The target is a bacterial four helix bundle protein.

Target sequence: MSGTIKTVNDLRVYEKAYPLAMEIFEITKDFPKDETYSLTDQIRRSSRSVAINIREGFAKRKYEHVLTRHLNDALGSADETRGWLSFALDCKYISRKKWEDLDQRYDEVGAMLYSLMSTWRNFADD

Starting nanobody, numbered sequentially along its chain: QVQLVESGGGVVQPGRSLRLSCAASGFTVSDYGIGWYRQAPGKQRELVASIRSLDGSTNYADSVKGRFTISRDNSKNTMYLQMNSLKPEDTAVYYCAKDHWLLVGSYDYWGQGTQVTVSS

Every structure and binding outcome here is predicted from a computed model, and none is measured.

## Mutant 1: Leu103Thr

What does Leu103Thr, in the binder's CDR3 loop, do to binding? Predicted binding becomes far weaker. Leu103 rests against the target's Ile5 and Phe123 and makes a backbone hydrogen bond to its Arg12. With threonine, no reliable bound arrangement emerges, probably because a small, polar side chain suits this greasy patch poorly. The starting design remains the template, the best design so far, on which each mutant is built.

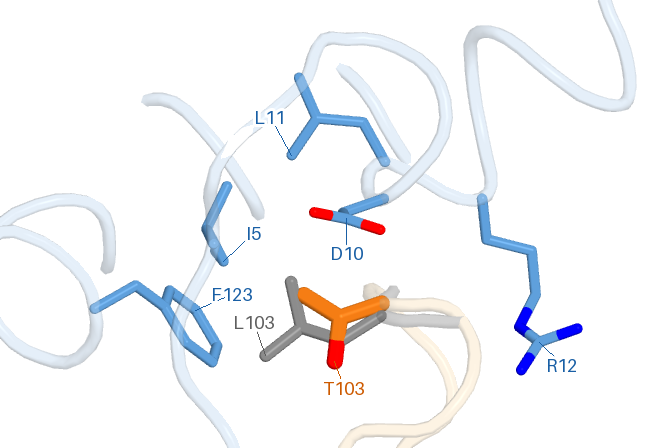
Leu103Thr, with the old side chain in gray, the new one in orange, and target residues including Ile5, Arg12 and Phe123 in blue. Dashes in these pictures mark polar contacts in a single prediction; the text follows the consensus of the predictions, so the two can differ.

## Mutant 2: Trp101Tyr and Leu103Phe

Would you expect Trp101Tyr and Leu103Phe, both in CDR3, to help the binder engage? Yes, they are predicted to help. Trp101 lies against the target's Ala111, Met112 and Ser115, whereas Tyr101 contacts Met112 and Glu108, hydrogen bonding to the latter. Phe103 loses the backbone bond to target Arg12 but adds Leu11, Leu116 and Trp120 to its hydrophobic neighbors. Either change could explain the gain, and both enter the template.

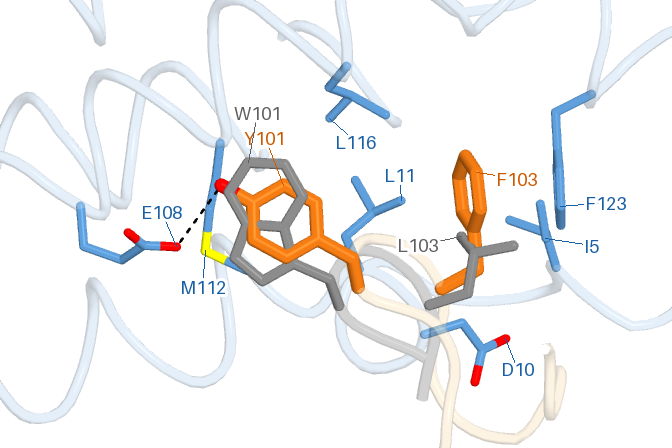
Trp101Tyr and Leu103Phe, with target residues including Ile5, Glu108, Met112 and Phe123.

## Mutant 3: Phe103Trp

Does Phe103Trp make this a weaker binder? Yes, it is predicted to be weaker. Tryptophan keeps the target's Ile5, Leu116 and Phe123 but loses Leu11 and Trp120, suggesting that the larger ring fits this patch less comfortably. The template keeps Phe103.

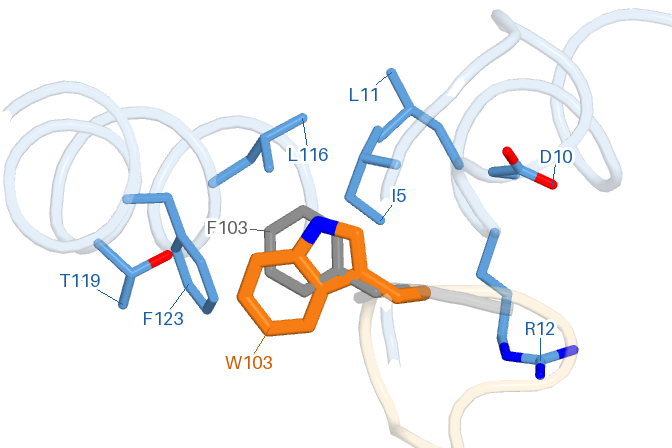
Phe103Trp, with target residues including Ile5, Leu11, Leu116 and Phe123.

## Mutant 4: Tyr101Leu

Can the Tyr101Leu mutant out-bind the template? No, it is predicted to fall far short. Tyr101 contacts the target's Glu108 and Met112, while the leucine mutant cannot be placed with confidence. Since tryptophan also supports a modeled complex, the missing aromatic ring may matter more than the missing hydrogen bond to Glu108. Tyr101 stays.

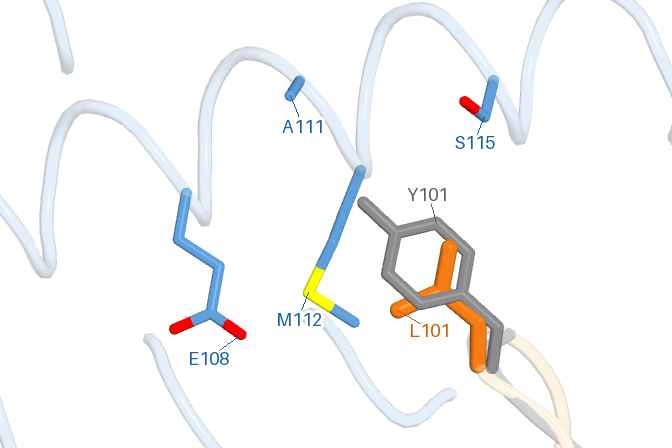
Tyr101Leu, with the target's Glu108, Ala111, Met112 and Ser115.

## Mutant 5: Phe103Ile

After Phe103Ile, how well does the nanobody bind? About as well as before, the model predicts. Of phenylalanine's five target partners, isoleucine retains only Ile5 and Phe123. It branches like threonine but is nonpolar, so hydrophobic character seems more important here than the breadth of contact. The template is unchanged.

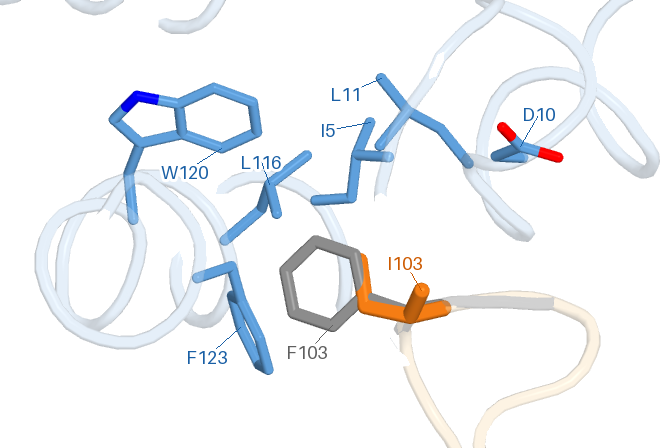
Phe103Ile, with target residues including Ile5, Leu116, Trp120 and Phe123.

## Mutant 6: His100Ile

Does binding survive His100Ile, in CDR3, intact? No, predicted binding weakens sharply. His100 leans on the target's Phe123 and makes a backbone hydrogen bond to its Arg12, whereas isoleucine yields no trustworthy complex. A branched side chain may distort the loop or substitute poorly for a flat ring. His100 stays.

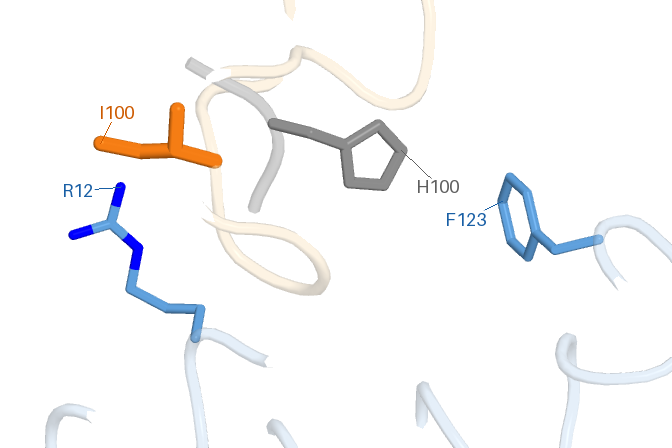
His100Ile, with the target's Arg12 and Phe123.

## Mutant 7: Asp31Glu

What consequence does Asp31Glu, in CDR1, have for binding? Essentially none is predicted. Asp31 only grazes the target's Lys16, and the longer glutamate finds no lasting partner. Keeping the same charge at the rim of the interface probably changes little. The template keeps Asp31.

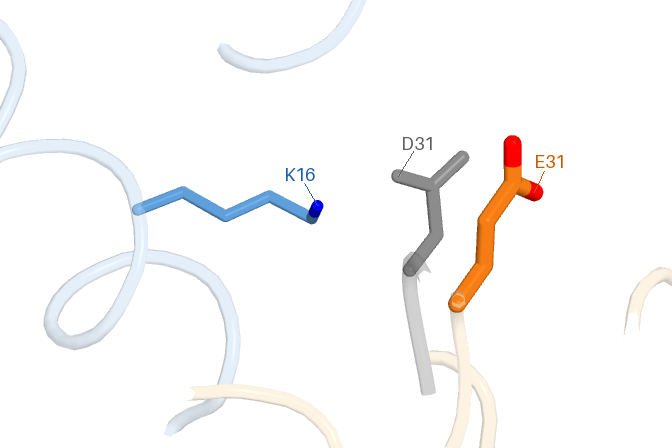
Asp31Glu, with the target's Lys16.

## Mutant 8: Leu102Trp

Should Leu102Trp, in CDR3, help the binder engage? No, it is predicted to hinder engagement severely. Leu102 pairs its backbone with that of target Arg12 and nestles against the helix bearing Met112, Ser115 and Leu116. Tryptophan leaves the binder without a convincing placement, probably because it is too bulky for this space. Leu102 stays.

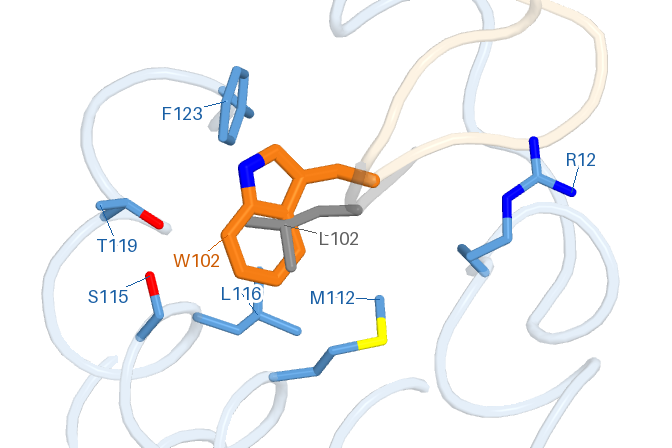
Leu102Trp, with target residues including Arg12, Met112, Ser115 and Leu116.

## Mutant 9: Ser106Val

Does Ser106Val, in CDR3, weaken the binder? No, it is in fact predicted to strengthen it. Ser106 sits against the target's Met1, while valine just brushes its Phe123. Elsewhere, binder Asp31 gains salt bridges to target Arg12 and Lys16, as binder Asp99 and His100 let go of Arg12. Valine's own contact hardly explains the gain, which may be indirect. Val106 joins the template.

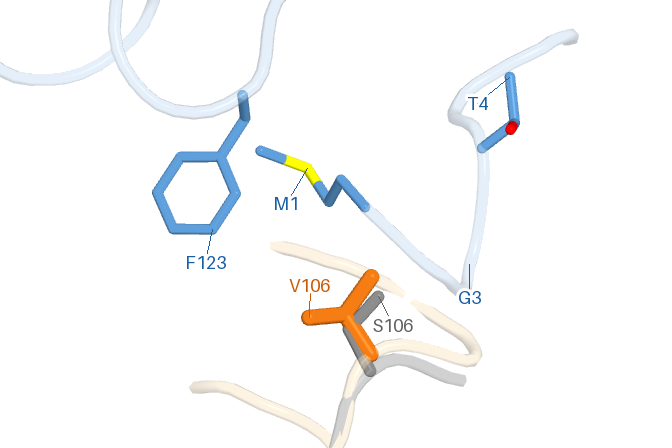
Ser106Val, with the target's Met1, Gly3, Thr4 and Phe123.

## Mutant 10: Phe103Trp and Val104Tyr

Can Phe103Trp with Val104Tyr, both in CDR3, out-bind the template? No, the pair is predicted to fall far short. Trp103 keeps phenylalanine's target partners and adds Asp10. Tyr104 retains valine's hold on Asp10 and also reaches target Arg12 and Glu15, but binder Asp31 loses its salt bridges. Two larger rings may crowd the loop. Phe103Trp is unfavorable alone in an earlier template, so tyrosine's share is unclear. Neither is kept.

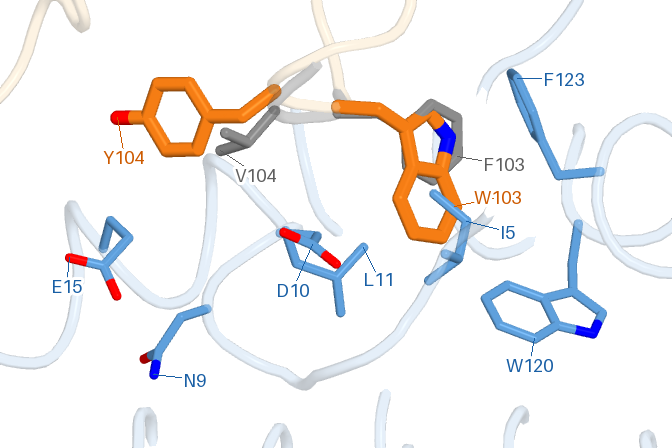
Phe103Trp and Val104Tyr, with target residues including Ile5, Asp10, Glu15 and Phe123.

## Mutant 11: Tyr32Trp and Val104Phe

After Tyr32Trp in CDR1 and Val104Phe in CDR3, how well does the nanobody bind? Less well than before, by prediction. Either ring at position 32 lies against target Arg12, and Phe104 extends beyond target Asp10 to Leu11, Arg12 and Glu15. Arg12 also shifts from binder Asp31 to Asp99 and His100. These contacts do not explain the decline or assign it to either mutation. Both are dropped.

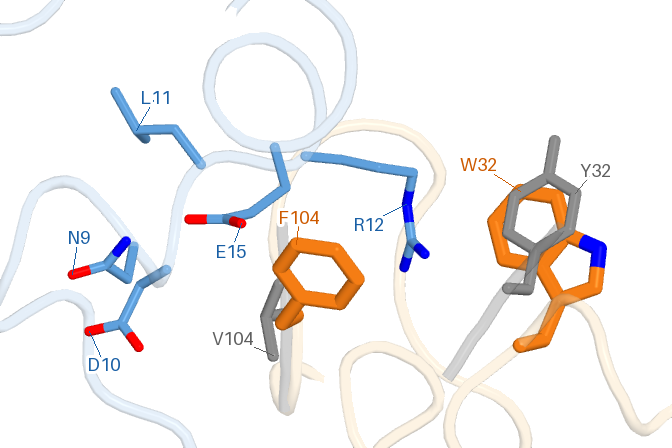
Tyr32Trp and Val104Phe, with target residues including Asp10, Leu11, Arg12 and Glu15.

## Mutant 12: Val104His

Does binding survive Val104His intact? Yes, predicted binding is about the same. Histidine preserves valine's backbone pairing with target Asp10, adds contact with Arg12 and hydrogen bonds to Glu15. The cost of removing water from a polar ring may offset these additions. The template keeps Val104.

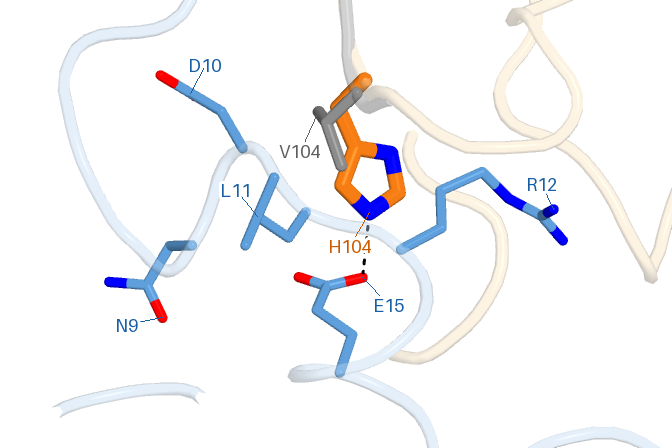
Val104His, with target residues including Asp10, Arg12 and Glu15.

## Mutant 13: Tyr107Phe

What does Tyr107Phe, in CDR3, do to binding? Predicted binding becomes stronger. Neither residue has a persistent target contact, so removing the hydroxyl presumably acts indirectly. Target Arg12 leaves binder Asp31 and bonds to Ser53, Asp99 and His100. This largely reverses the shift seen with Ser106Val, so that exchange alone cannot readily explain both gains. Phe107 joins the template.

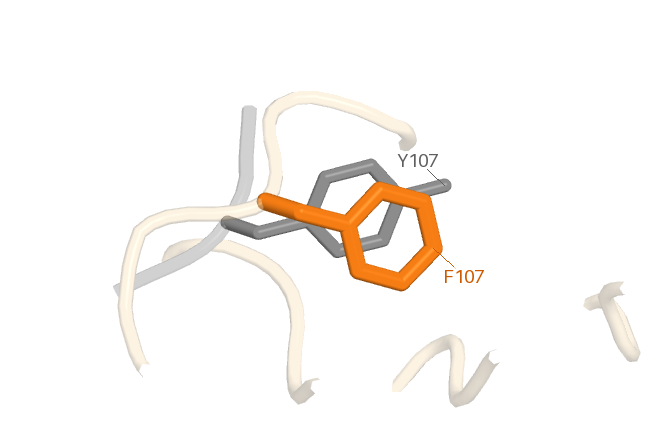
Tyr107Phe, with no target residue near enough to be drawn.

## Mutant 14: Val104Arg

Would you expect Val104Arg to help engagement? No, it is predicted to hinder it greatly. Arginine keeps valine's backbone pairing with target Asp10 and forms a salt bridge to Glu15. However, the binder's Arg52, Ser53 and Leu54 all lose their contacts with that glutamate. The new charge appears to displace CDR2 from its partner. Val104 stays.

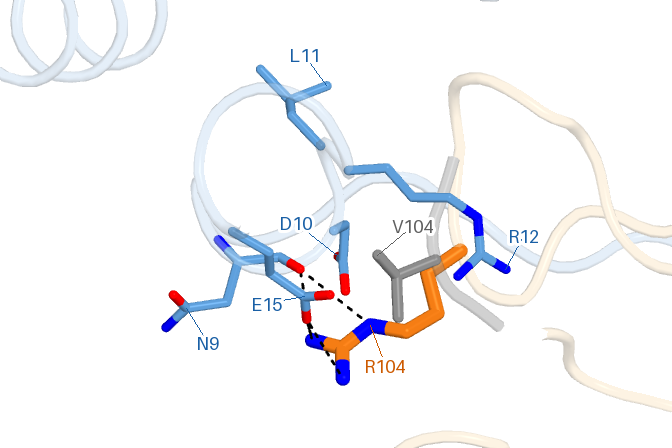
Val104Arg, with target residues including Asn9, Asp10 and Glu15.

## Mutant 15: Ser53Lys

Does Ser53Lys, in CDR2, make this a weaker binder? Yes, the model predicts so. Ser53 hydrogen bonds to the target's Arg12 and Glu15. Lysine trades these bonds for a salt bridge to Glu15, while binder Arg52 and Leu54 lose hold of it. Again, an added positive charge seems to compete with existing contacts. Ser53 stays.

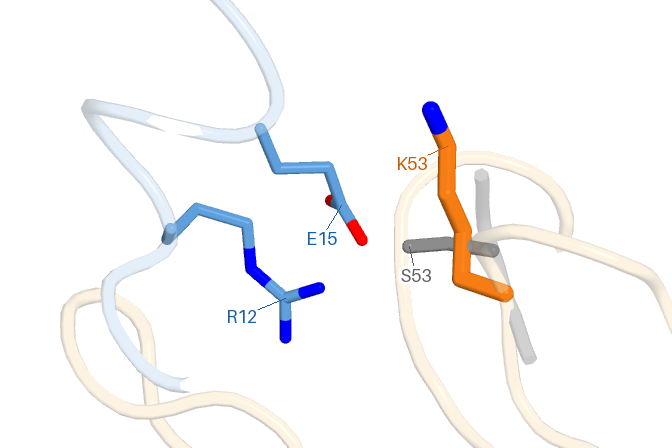
Ser53Lys, with the target's Arg12 and Glu15.

## Mutant 16: Gly33Glu

Can the CDR1 mutant Gly33Glu out-bind the template? No, the prediction is a tie. Like glycine, glutamate only skims target Arg12, forming no salt bridge despite its opposite charge. Binder Asp31 gains a salt bridge to target Lys16 while binder Ser53 loses its hydrogen bonds, changes that may roughly cancel. The template keeps Gly33.

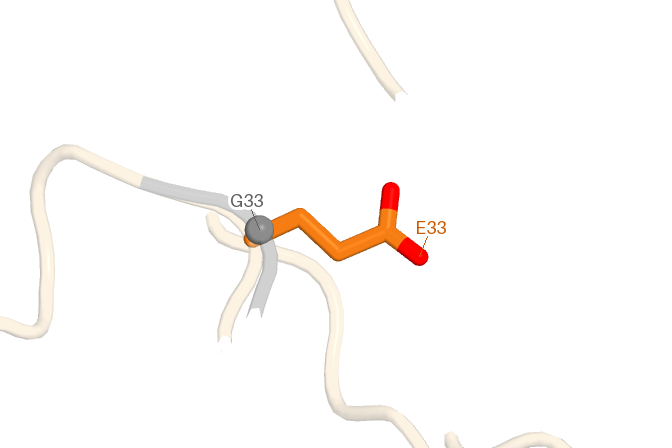
Gly33Glu, with no target residue close enough to appear.

## Mutant 17: Asp99Gln

After Asp99Gln, in CDR3, how well does the nanobody bind? It is expected to bind less well. Aspartate's salt bridge with target Arg12 gives way to a hydrogen bond and packing, and binder Ser53 loses its bonds to Arg12 and Glu15. Although other binder residues gain contact with Arg12, a neutral amide probably complements it less well than an acid. Asp99 stays.

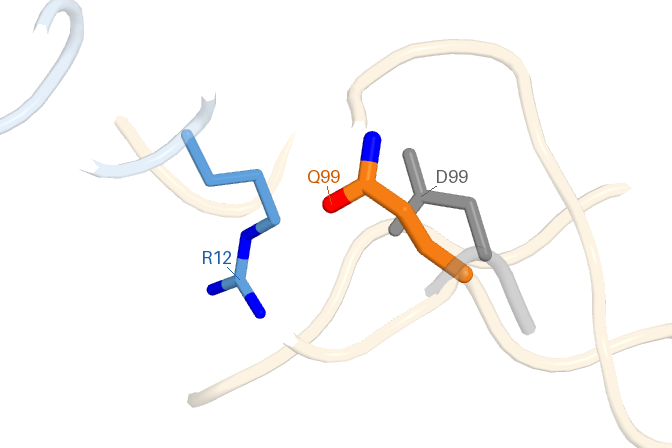
Asp99Gln, with the target's Arg12.

## What this target wants

The best design overall is mutant 13, carrying Trp101Tyr, Leu103Phe, Ser106Val and Tyr107Phe. It is predicted to bind far better than the starting design, with moderate confidence in its modeled interface.

Final sequence: QVQLVESGGGVVQPGRSLRLSCAASGFTVSDYGIGWYRQAPGKQRELVASIRSLDGSTNYADSVKGRFTISRDNSKNTMYLQMNSLKPEDTAVYYCAKDHYLFVGVFDYWGQGTQVTVSS

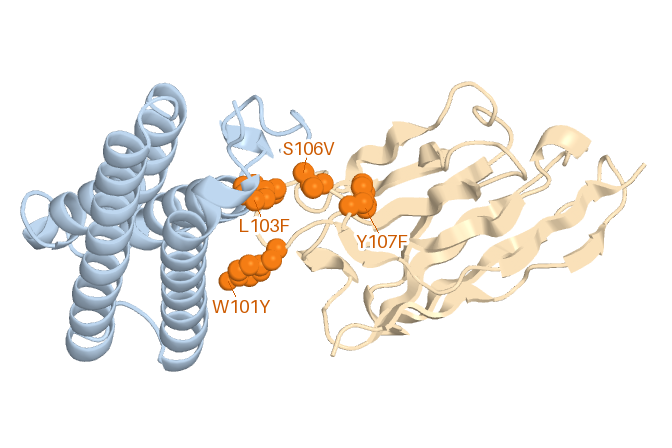
The whole final complex, with the target in pale blue, the binder in pale orange and the side chains that differ from the start as orange spheres.

The predictions favor a CDR3 that covers the target's hydrophobic surface with well-sized side chains. They prefer histidine at 100 against target Phe123, an aromatic ring at 101 against Met112, and leucine at 102 against Met112, Ser115 and Leu116. Position 103 takes phenylalanine or isoleucine beside target Ile5 and Phe123, and 104 takes valine or histidine. The backbones of 102 and 104 pair with those of target Arg12 and Asp10, respectively. Val106 and Phe107 are also favored in the binder, despite little or no direct contact.

On the polar side, the predictions favor an acid at binder position 99 for target Arg12, and the binder's Arg52, Ser53 and Leu54 left undisturbed around target Glu15. They argue against isoleucine at 100, leucine at 101, tryptophan at 102 or 103, threonine at 103, and competing positive charges at 53 or 104. Large aromatic rings at 104 are suspect too, though they appear only in double mutants.